The binder, an antibody Fv, covered a largely hydrophobic stretch of β-strands on a flavodoxin family protein from Megasphaera, along with neighbouring helix residues and polar loops at the rim. All structures and binding outcomes described here were computed, and none was measured.

Target sequence: MNAIVVYSSQTGRTKQIAQAVVSGLPEGTPCVSVDEMPKDLSGYDCVFVGFWSDKDQADPKGQEALRQIKNDNVAVFCNPS

Starting design: VH: QVQLVQSGGEVKKPGASVKVSCKASGYSISKSILSWVRQAPGQGLEWMGWIYRMVGKEKYAQKVQGRVSMTIDTHTSTANMELRSLRSDDTAVYYCAKGPDLDFGSIFSDGMDVWGQGTTVTVSS VL: DVVMTQSPLSLPVTLGQPASISCRSSQSLVDFFGNSLLSWFQQRPGQSPRRLIYKASNRASGVPDRFSGSGSGTDFTLKISRVEAEDVGVYYCMQSRRSRFTFGGGTKVEIK

A model of the two together, with the target as the first chain:
């Protein structure tokens, strides 16, 4: 079971949530910002995507990451505003 | 409190298009997955697709891929499903249904907990 | 796409007796969190469907406790402990484990 956590964070709040999420996952699970997201995610069984809510949508960088992610197993978490 | 109210029934000719509307109240329409499900007379439920505005994604059933478009207008809190190039076997009751608001978890884990009343679309020559 | 197979197609029951409906998926419905993403719906005559069970075994709000769901992975069961007249209708399982959802063919419950 092979996962990656990708987060988009402006103030650090979403990053803190991402760190908590990865702490519940297998040791060595990558936790990266959207700016460091690998272009090829096909090797992951699940992709966790964290974003903050911007006018009832994922924030702009979070939206772009979600657009690029084609995995069938996507879990999301949101920093509510 | 949470409610989905659909547009009225329609009669269409083969080759035409239909747009079915689903107005949401009592929650923000962007915050949950919204699915469209149809049921031909005397038949079972058939999932057509979903749209999830918060995450900017949609997915359609293979059978209708290329003929269907699903959109959300947040200003009017209305979801629309357009089905093009209608055939007689598209005659059905069309439902919209929402999943729960998502704080954390899989995009799809608890879909379709609130349903609209259904919209009858009849396609006849 | 995941194929969902229900049995039986028709289930005549006696009031007050138990009823059991089977659903089988062509693929495992277990997600990364260990939940089986299988829902059960009831459709009474002339009505919109209503969710009864989510994640294989959790009753939805307002659903009587005579309804229970069980199973994991690929094999699932909906049970009604004592059938009441209002339970007449068609019951559907649905998987949401894959991005394209699929329903079972339905099981029609009728009173004998």
């Amino acid at each position: 079971m092979n996962a990656i956590v990708v987060y988009s964070s402006q103030t650090g709040r979403t990053k803190q949530i991402a760190q908590a999420v990865v702490s519940g996952l297998p040791e060595g699970t990558p936790c990266v910002s959207v700016d460091e997201m690998p272009k090829d995610l096909s090797g992951y069984d699940c992709v966790f995507v964290g974003f903050w809510s911007d006018k009832d949508q994922a924030d702009p960088k979070g939206q772009e990451a979600l657009r690029q992610i084609k995995n069938d197993n996507v879990a999301v978490f949101c920093n509510p505003s | 409190q949470v409610q989905l109210v659909q547009s009225g029934g329609e009669v269409k000719k083969p080759g035409a298009s239909v747009k079915v509307s689903c107005k949401a109240s009592g929650y923000s329409i962007s915050k949950s997955i919204l699915s469209w499900v149809r049921q031909a007379p005397g038949q079972g439920l058939e999932w057509m697709g979903w749209i999830y505005r918060m995450v900017g994604k949609e997915k359609y059933a293979q059978k209708v891929q290329g003929r269907v478009s699903m959109t959300i207008d947040t200003h009017t809190s209305t979801a629309n499903m357009e089905l093009r190039s209608l055939r007689s076997d598209d005659t059905a009751v069309y439902y919209c249904a929402k999943g729960p608001d998502l704080d954390f978890g899989s995009i799809f884990s608890d879909g379709m907990d609130v349903w609209g009343q259904g919209t009858t679309v009849t396609v006849s020559s | 796409d995941v194929v969902m197979t229900q049995s039986p197609l028709s289930l005549p029951v006696t009031l007050g007796q138990p009823a059991s409906i089977s659903c089988r998926s062509s693929q495992s419905l277990v997600d990364f969190f260990g939940n089986s993403l299988l829902s059960w719906f009831q459709q009474r005559p002339g009505q919109s469907p209503r969710r009864l069970i989510y994640k294989a075994s959790n009753r939805a709000s307002g659903v009587p406790d005579r309804f229970s769901g069980s199973g994991s992975g690929t094999d699932f069961t909906l049970k009604i402990s004592r059938v009441e007249a209002e339970d007449v209708g068609v019951y559907y399982c649905m998987q949401s484990r894959r991005s394209r959802f699929t329903f079972g063919g339905g099981t029609k419950v009728e009173i004998k």

Numbering is sequential along each chain. Binder residues are marked VH or VL, and unmarked residues belong to the target.

In the starting design, which was the first lead, CDR-H3 paired its backbone with the target strand at Val74 and Val76. CDR-H2 covered Phe51 and Leu66, and CDR-L1 lay against Phe48. At the rim, CDR-H1 met Asp56 and CDR-L3 met Asp72 and Asn73.

## Design 1: VH 30

VH Ser30, which rested against Asp56, was mutated to Asp. Predicted affinity was essentially unchanged. The new carboxylate only grazed Asp56 and Gln57, as might be expected beside another acid. VH Lys31 gained contact with Asp56, while VH Arg53 lost its hold on Gln57.

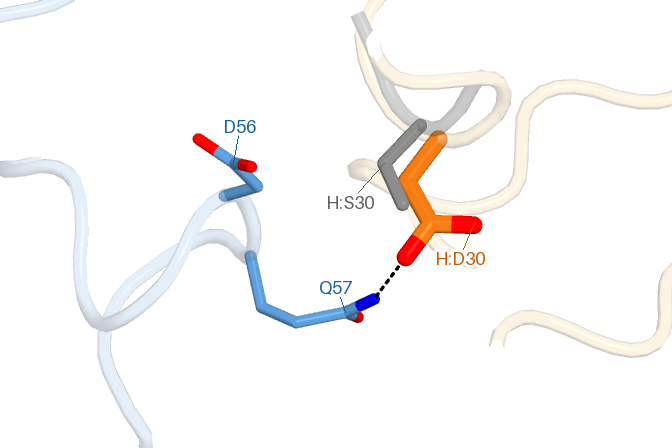
VH Ser30 to Asp near Asp56 and Gln57, with the old side chain gray, the new one orange and target residues blue. These views use one predicted model apiece and draw its polar contacts as dashes; the text counts only contacts that most of the models share.

## Design 2: VH 102 and 104

VH Leu102 to Phe and VH Phe104 to Gln replaced a leucine on Val76 and a ring lying against Val21, Phe48 and Phe77. The design matched the current lead in silico. In a shifted pose, VH Phe102 covered Val76, Phe77 and Cys78, VH Gln104 met Pro80, and the backbone bonds to Val74 and Val76 disappeared. The new ring may have offset these losses.

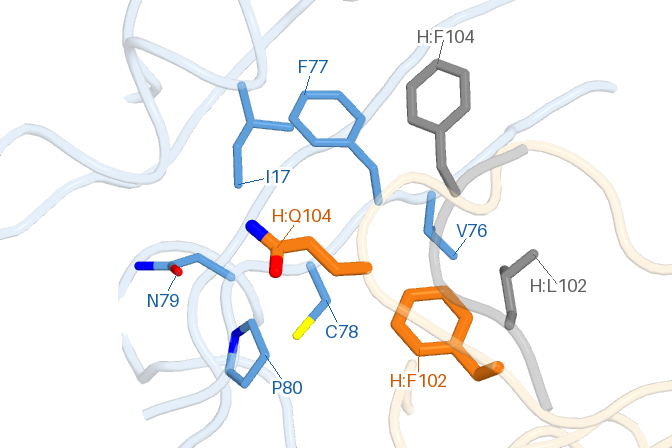
VH Phe104 to Gln and VH Leu102 to Phe near Val76, Phe77, Cys78 and Pro80, with the old binder laid onto the new pose.

## Design 3: VH 31, 103, 106 and VL 97

This design combined VH Lys31 to Arg, VH Asp103 to Phe, VH Ser106 to Asn and VL Arg97 to Gln. The old VH residues only brushed the target, whereas VL Arg97 hydrogen-bonded to Asn73. Predicted affinity held steady. VH Arg31 formed a salt bridge with Asp56 and VH Phe103 a backbone bond with Cys78, but VH Asn106 stayed peripheral and the Asn73 bond was lost. Gains and losses may have cancelled.

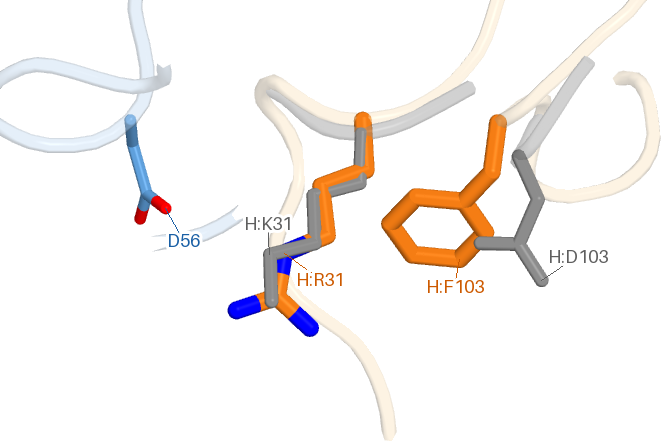
VH Asp103 to Phe and VH Lys31 to Arg, shown with Asp56.

## Design 4: VH 103

VH Asp103, loosely adjacent to Val76, Phe77 and Cys78, was mutated to Tyr. The result was level with the current lead in silico. Like phenylalanine, tyrosine gained a main-chain bond to Cys78, but its ring found no firm packing, which may explain the lack of benefit.

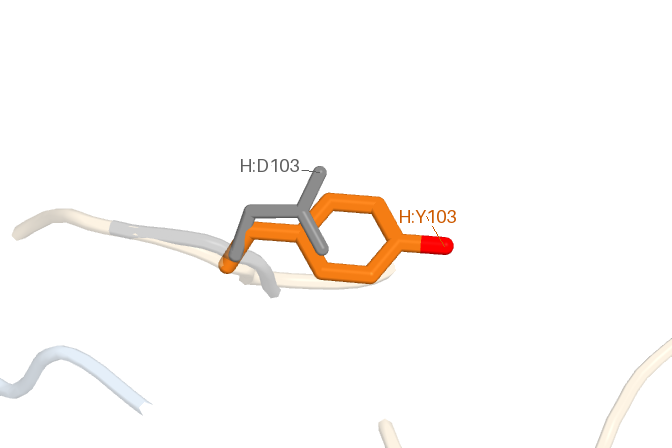
VH Asp103 to Tyr in close-up.

## Design 5: VH 31 and 54

VH Lys31 to His accompanied VH Met54 to Thr. The lysine had skimmed Asp56, while the methionine lay across Phe51, Asp56 and Gln57 and bonded to Ala58 through its backbone. The pair underperformed in silico. Both new residues hydrogen-bonded to Asp56, but VH Thr54 no longer packed against it and VH Val55 lost Phe51. The added polar bonds probably did not replace the packing around the longer methionine.

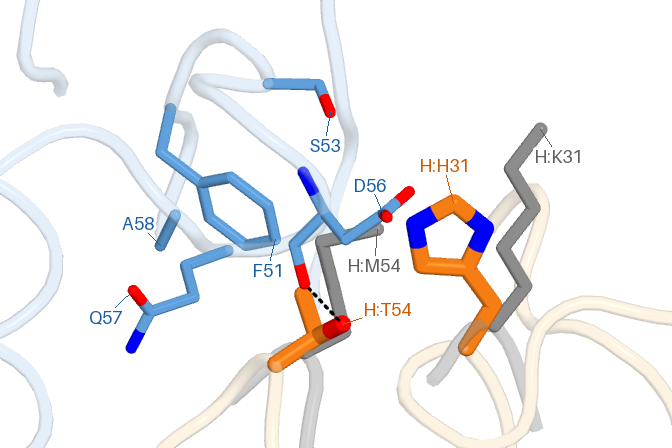
VH Met54 to Thr and VH Lys31 to His beside Phe51, Asp56, Gln57 and Ala58.

## Design 6: VH 57 and 105

The mutations were VH Lys57 to Thr and VH Gly105 to Lys. The original lysine had hydrogen-bonded to the backbone of Leu66 and Ile69, and the glycine to that of Val76. Predicted affinity was lower. Neither replacement kept a stable contact, and VH Ile107 lost its bond to Val74. Threonine was probably too short to reach, and the strand pairing also suffered, so either mutation could have been responsible.

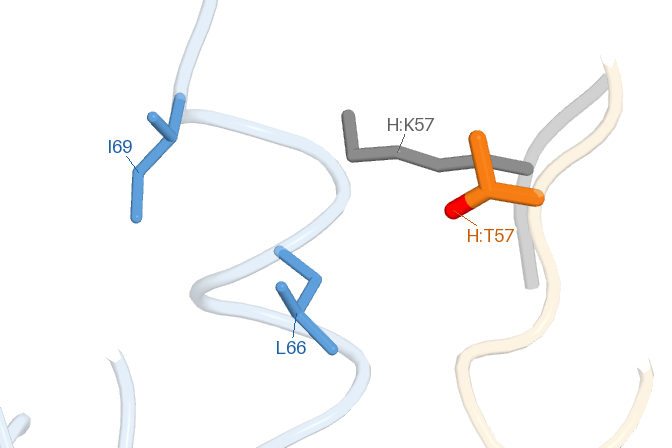
VH Lys57 to Thr beside Leu66 and Ile69.

## Design 7: VH 106 and VL 98

VH Ser106 to Ile was paired with VL Arg98 to His. The serine had scarcely reached Val74 and Ala75, and the arginine formed a salt bridge with Asp72. No clear difference emerged in silico. Isoleucine settled against Ala75 while histidine gave up the salt bridge, possibly an even trade.

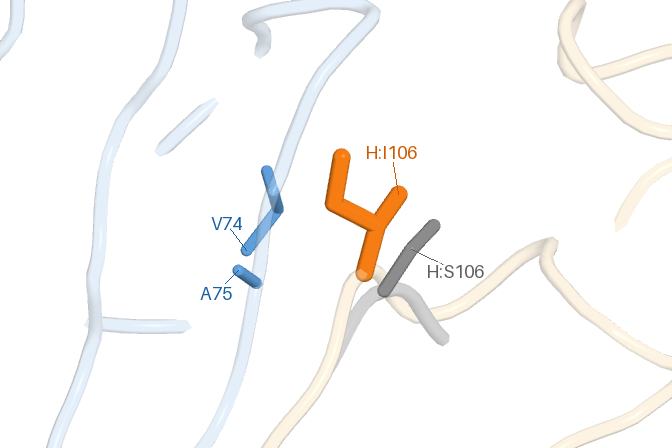
VH Ser106 to Ile beside Val74 and Ala75.

## Design 8: VH 31 and 106

VH Lys31 to Arg and VH Ser106 to Leu altered residues with only marginal contacts, the first at Asp56 and the second at Val74 and Ala75. This design outperformed the current lead in silico, and both mutations were carried forward. VH Leu106 packed along Asn73, Val74 and Ala75, whereas VH Arg31 merely grazed Ser53 and Cys78. Better coverage of the strand is a plausible reason, although neither mutation was tested alone.

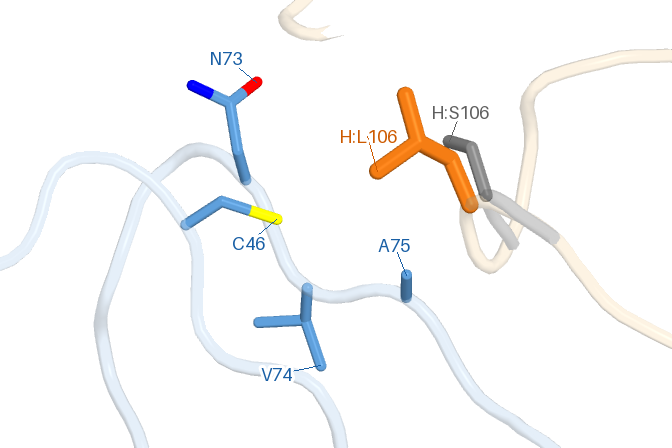
VH Ser106 to Leu among Cys46, Asn73, Val74 and Ala75.

## Design 9: VH 30, 54, 106 and VL 32

VH Ser30 to Pro, VH Met54 to Leu, VH Leu106 to Tyr and VL Phe32 to Leu were made together. In the current lead, these positions respectively bonded to the Asp56 backbone, covered the Phe51 patch, lined Asn73 to Ala75, and touched Met1, Asp45, Cys46 and Phe48. Predicted affinity fell. Proline lost the hydrogen bond, tyrosine made little contact, VH Leu54 lost Asp56 and VL Leu32 lost Asp45. The cost may have been spread over several sites.

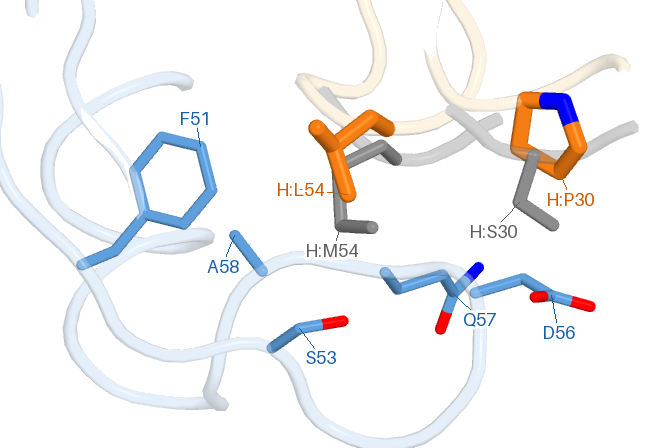
VH Met54 to Leu and VH Ser30 to Pro near Phe51, Asp56, Gln57 and Ala58.

## Design 10: VH 55 and 104

VH Val55 to Met changed a contact with Leu66, and VH Phe104 to Asp removed the ring from Val21, Phe48 and Phe77. In silico, the design underperformed. The pose shifted, and although methionine extended to Val74 and Val76, aspartate found no steady partner. A charge probably suited this hydrophobic patch poorly. The earlier, tolerated loss of the ring had involved a neutral replacement and a new phenylalanine nearby.

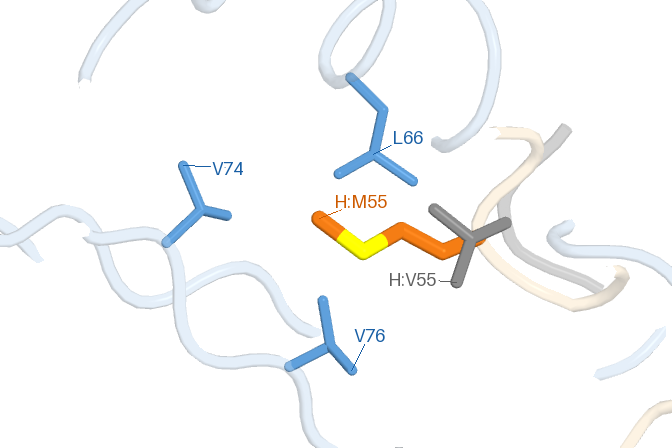
VH Val55 to Met with Leu66, Val74 and Val76.

## Design 11: VL 32

VL Phe32, which lay against Met1, Asp45, Cys46 and Phe48, was mutated to Trp. Predicted affinity stayed about the same. The larger ring kept those partners and added Ala3, Leu25 and Asn73, suggesting that phenylalanine already supplied most of the useful packing.

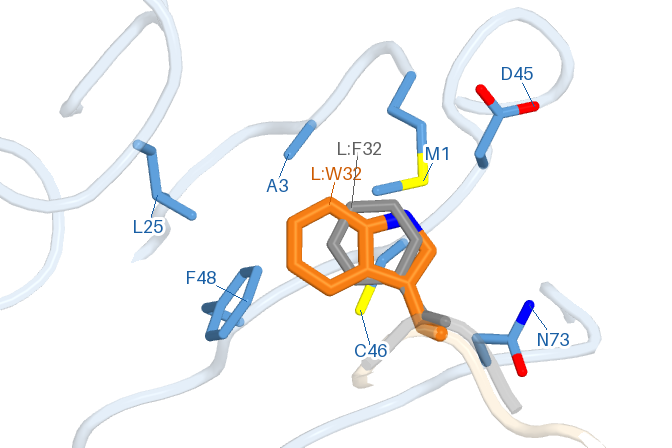
VL Phe32 to Trp among Met1, Ala3, Leu25, Asp45, Cys46, Phe48 and Asn73.

## Design 12: VH 53 and 57

VH Arg53 to Tyr and VH Lys57 to Thr replaced residues that hydrogen-bonded to Gln57 and the Leu66 backbone, respectively. The combination had lower predicted affinity than the current lead. Tyrosine still engaged Gln57 and also touched Asp56, but threonine again made no lasting contact, and VH Ser30 lost its bond to Asp56. Together with design 6, this suggested that the lysine's reach mattered, without isolating it.

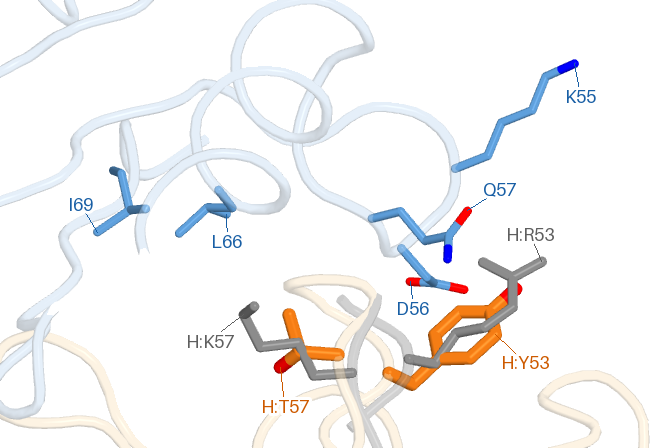
VH Arg53 to Tyr and VH Lys57 to Thr with Asp56, Gln57, Leu66 and Ile69.

## Design 13: VH 105

VH Gly105, the backbone partner of Val76, was mutated to Thr. The design performed on a par with the current lead in silico. The backbone bond was lost, as was the packing of VH Leu106 against Ala75, so the contacts did not explain this tolerance.

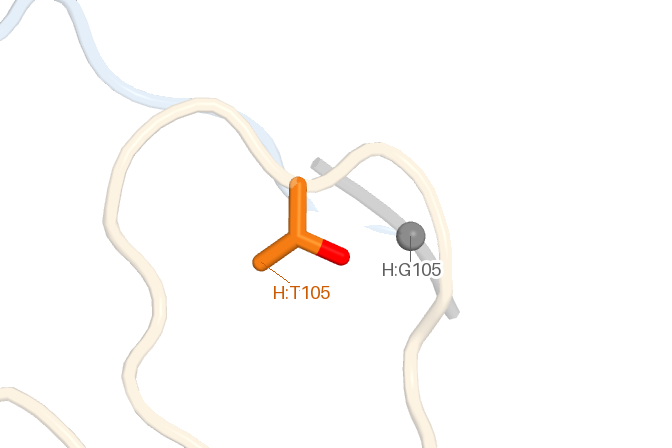
VH Gly105 to Thr, with the old binder laid onto the new pose.

## Design 14: VH 108

VH Phe108, which had no consistent target contact, was mutated to His. Predicted affinity was higher, and this design became the current lead. Histidine hydrogen-bonded to the Asp72 backbone, which a phenyl ring cannot do. VL Ser99 also bonded to Asp72, and VH Arg31 formed a salt bridge with Asp56 as VH Ser30 let go. A polar ring probably suited this acidic loop better.

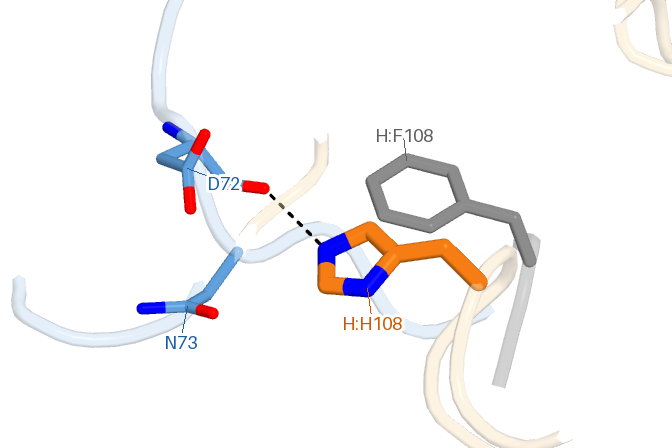
VH Phe108 to His beside Asp72 and Asn73.

## Design 15: VH 28, 102, 107 and VL 98

This design carried VH Ser28 to Arg, VH Leu102 to Pro, VH Ile107 to Phe and VL Arg98 to Asn. The serine had bonded to Asp56 and the isoleucine had covered Val74 and Val76, while the other two made only slight contact. It underperformed the current lead in silico. VH Arg28 gained a salt bridge to Asp56 as VH Arg31 lost its own, and VH Phe107 kept the isoleucine's contacts. VL Asn98 disengaged and VH Phe104 lost Phe77, the latter perhaps reflecting a reshaped CDR-H3.

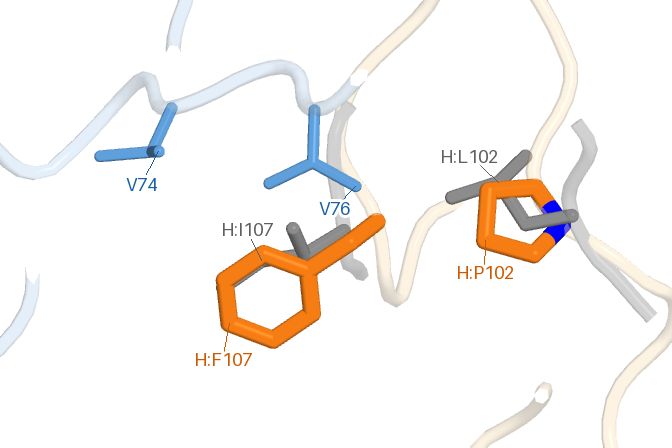
VH Ile107 to Phe and VH Leu102 to Pro with Val74 and Val76.

## Design 16: VH 105

VH Gly105, still bonded to the Val76 backbone, was mutated to Ile. Predicted affinity dropped. Isoleucine only skimmed Val76, and VL Arg97 lost its bond to Asn73, despite some gains elsewhere. Threonine had given up the same backbone bond without penalty in the previous lead, so greater bulk is a likelier cause than that loss alone.

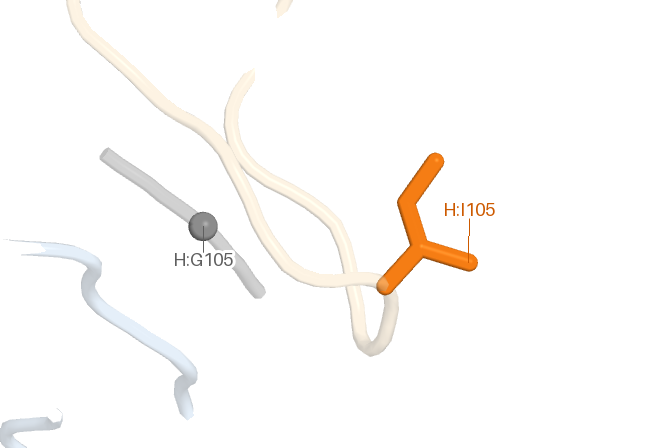
VH Gly105 to Ile, with the old binder laid onto the new pose.

## Design 17: VH 30

VH Ser30, by now only in glancing contact with Asp56, was mutated to Asn. The change was neutral in silico. Asparagine rested against Asp56 without a hydrogen bond, apparently too small an addition to matter.

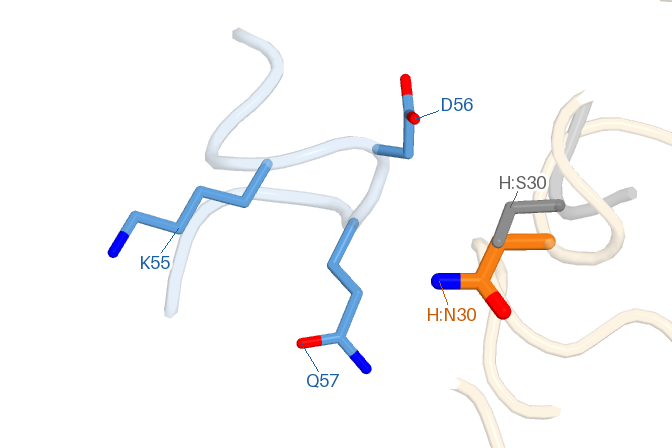
VH Ser30 to Asn near Lys55, Asp56 and Gln57.

## Design 18: VH 28, 30 and VL 97, 101

VH Ser28 to Thr and VH Ser30 to Asn were joined by VL Arg97 to Gln and VL Phe101 to Tyr. VH Ser28 had bonded to Asp56, VH Ser30 grazed it, VL Arg97 bonded to Asn73, and VL Phe101 had no stable contact. The design outperformed the current lead in silico, and all four mutations were kept. VH Thr28 and VH Asn30 both packed against Asp56, and the asparagine bonded to its backbone. VL Gln97 lost the Asn73 bond, and VL Tyr101 remained unengaged. A closer fit around Asp56 may have helped, but no single mutation could be credited, and VH Asn30 alone had been neutral.

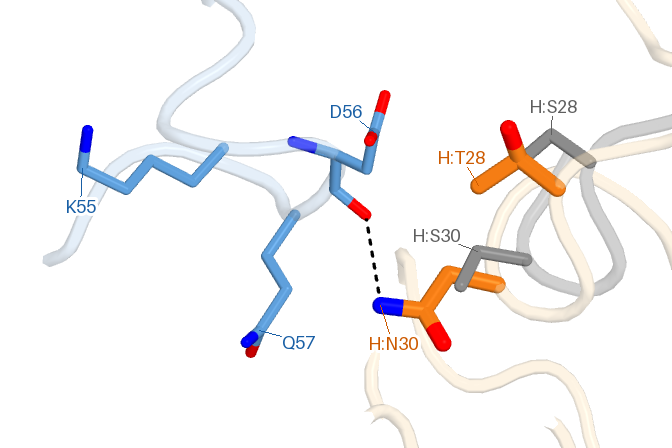
VH Ser30 to Asn and VH Ser28 to Thr near Lys55, Asp56 and Gln57.

## The final design

Design 18 was the best overall, with far higher predicted affinity than the start. It retained VH Lys31 to Arg and VH Ser106 to Leu from design 8 and VH Phe108 to His from design 14, alongside its own four mutations.

Final design: VH: QVQLVQSGGEVKKPGASVKVSCKASGYTINRSILSWVRQAPGQGLEWMGWIYRMVGKEKYAQKVQGRVSMTIDTHTSTANMELRSLRSDDTAVYYCAKGPDLDFGLIHSDGMDVWGQGTTVTVSS VL: DVVMTQSPLSLPVTLGQPASISCRSSQSLVDFFGNSLLSWFQQRPGQSPRRLIYKASNRASGVPDRFSGSGSGTDFTLKISRVEAEDVGVYYCMQSQRSRYTFGGGTKVEIK

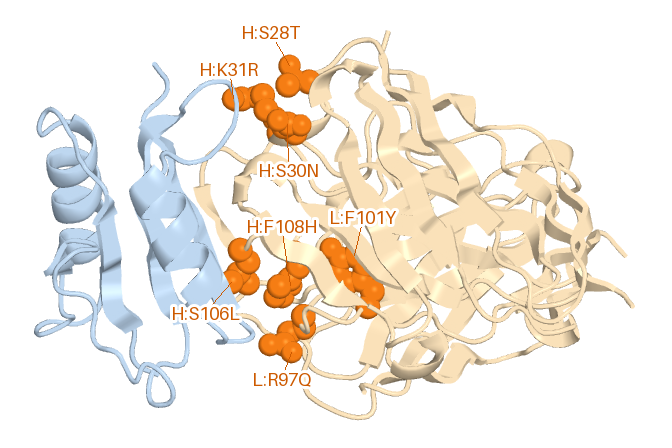
The final complex, with the target pale blue, the binder pale orange and side chains that differ from the start as orange spheres.

## What the predictions favored

The predictions favored a hydrophobic centre on the target's strands. VH Phe104 and VL Phe32 and Phe33 placed aromatic rings around Phe48, while VH Met54 and Val55 covered Phe51 and Leu66. VH Gly105 and Ile107 paired with the backbone at Val76 and Val74, with a medium-sized aliphatic residue, VH Leu106, between them. Extra aromatic bulk at VH 103 or VL 32 brought no predicted gain.

At the rim, they favored polar side chains: VH Thr28, Asn30 and Arg31 around Asp56, a long donor at VH 57 for the Leu66 and Ile69 backbone, and VL Ser99 at Asp72. Histidine at VH 108 was the only mutation to raise predicted affinity on its own, although its hydrogen bond was not among the final contacts.

The predictions argued against a side chain as bulky as isoleucine at VH 105. They also disfavored designs that shortened VH Lys57, replaced VH Met54, put an acid at VH 104 or placed proline at VH 30 or 102, though each of these was tested only alongside other mutations.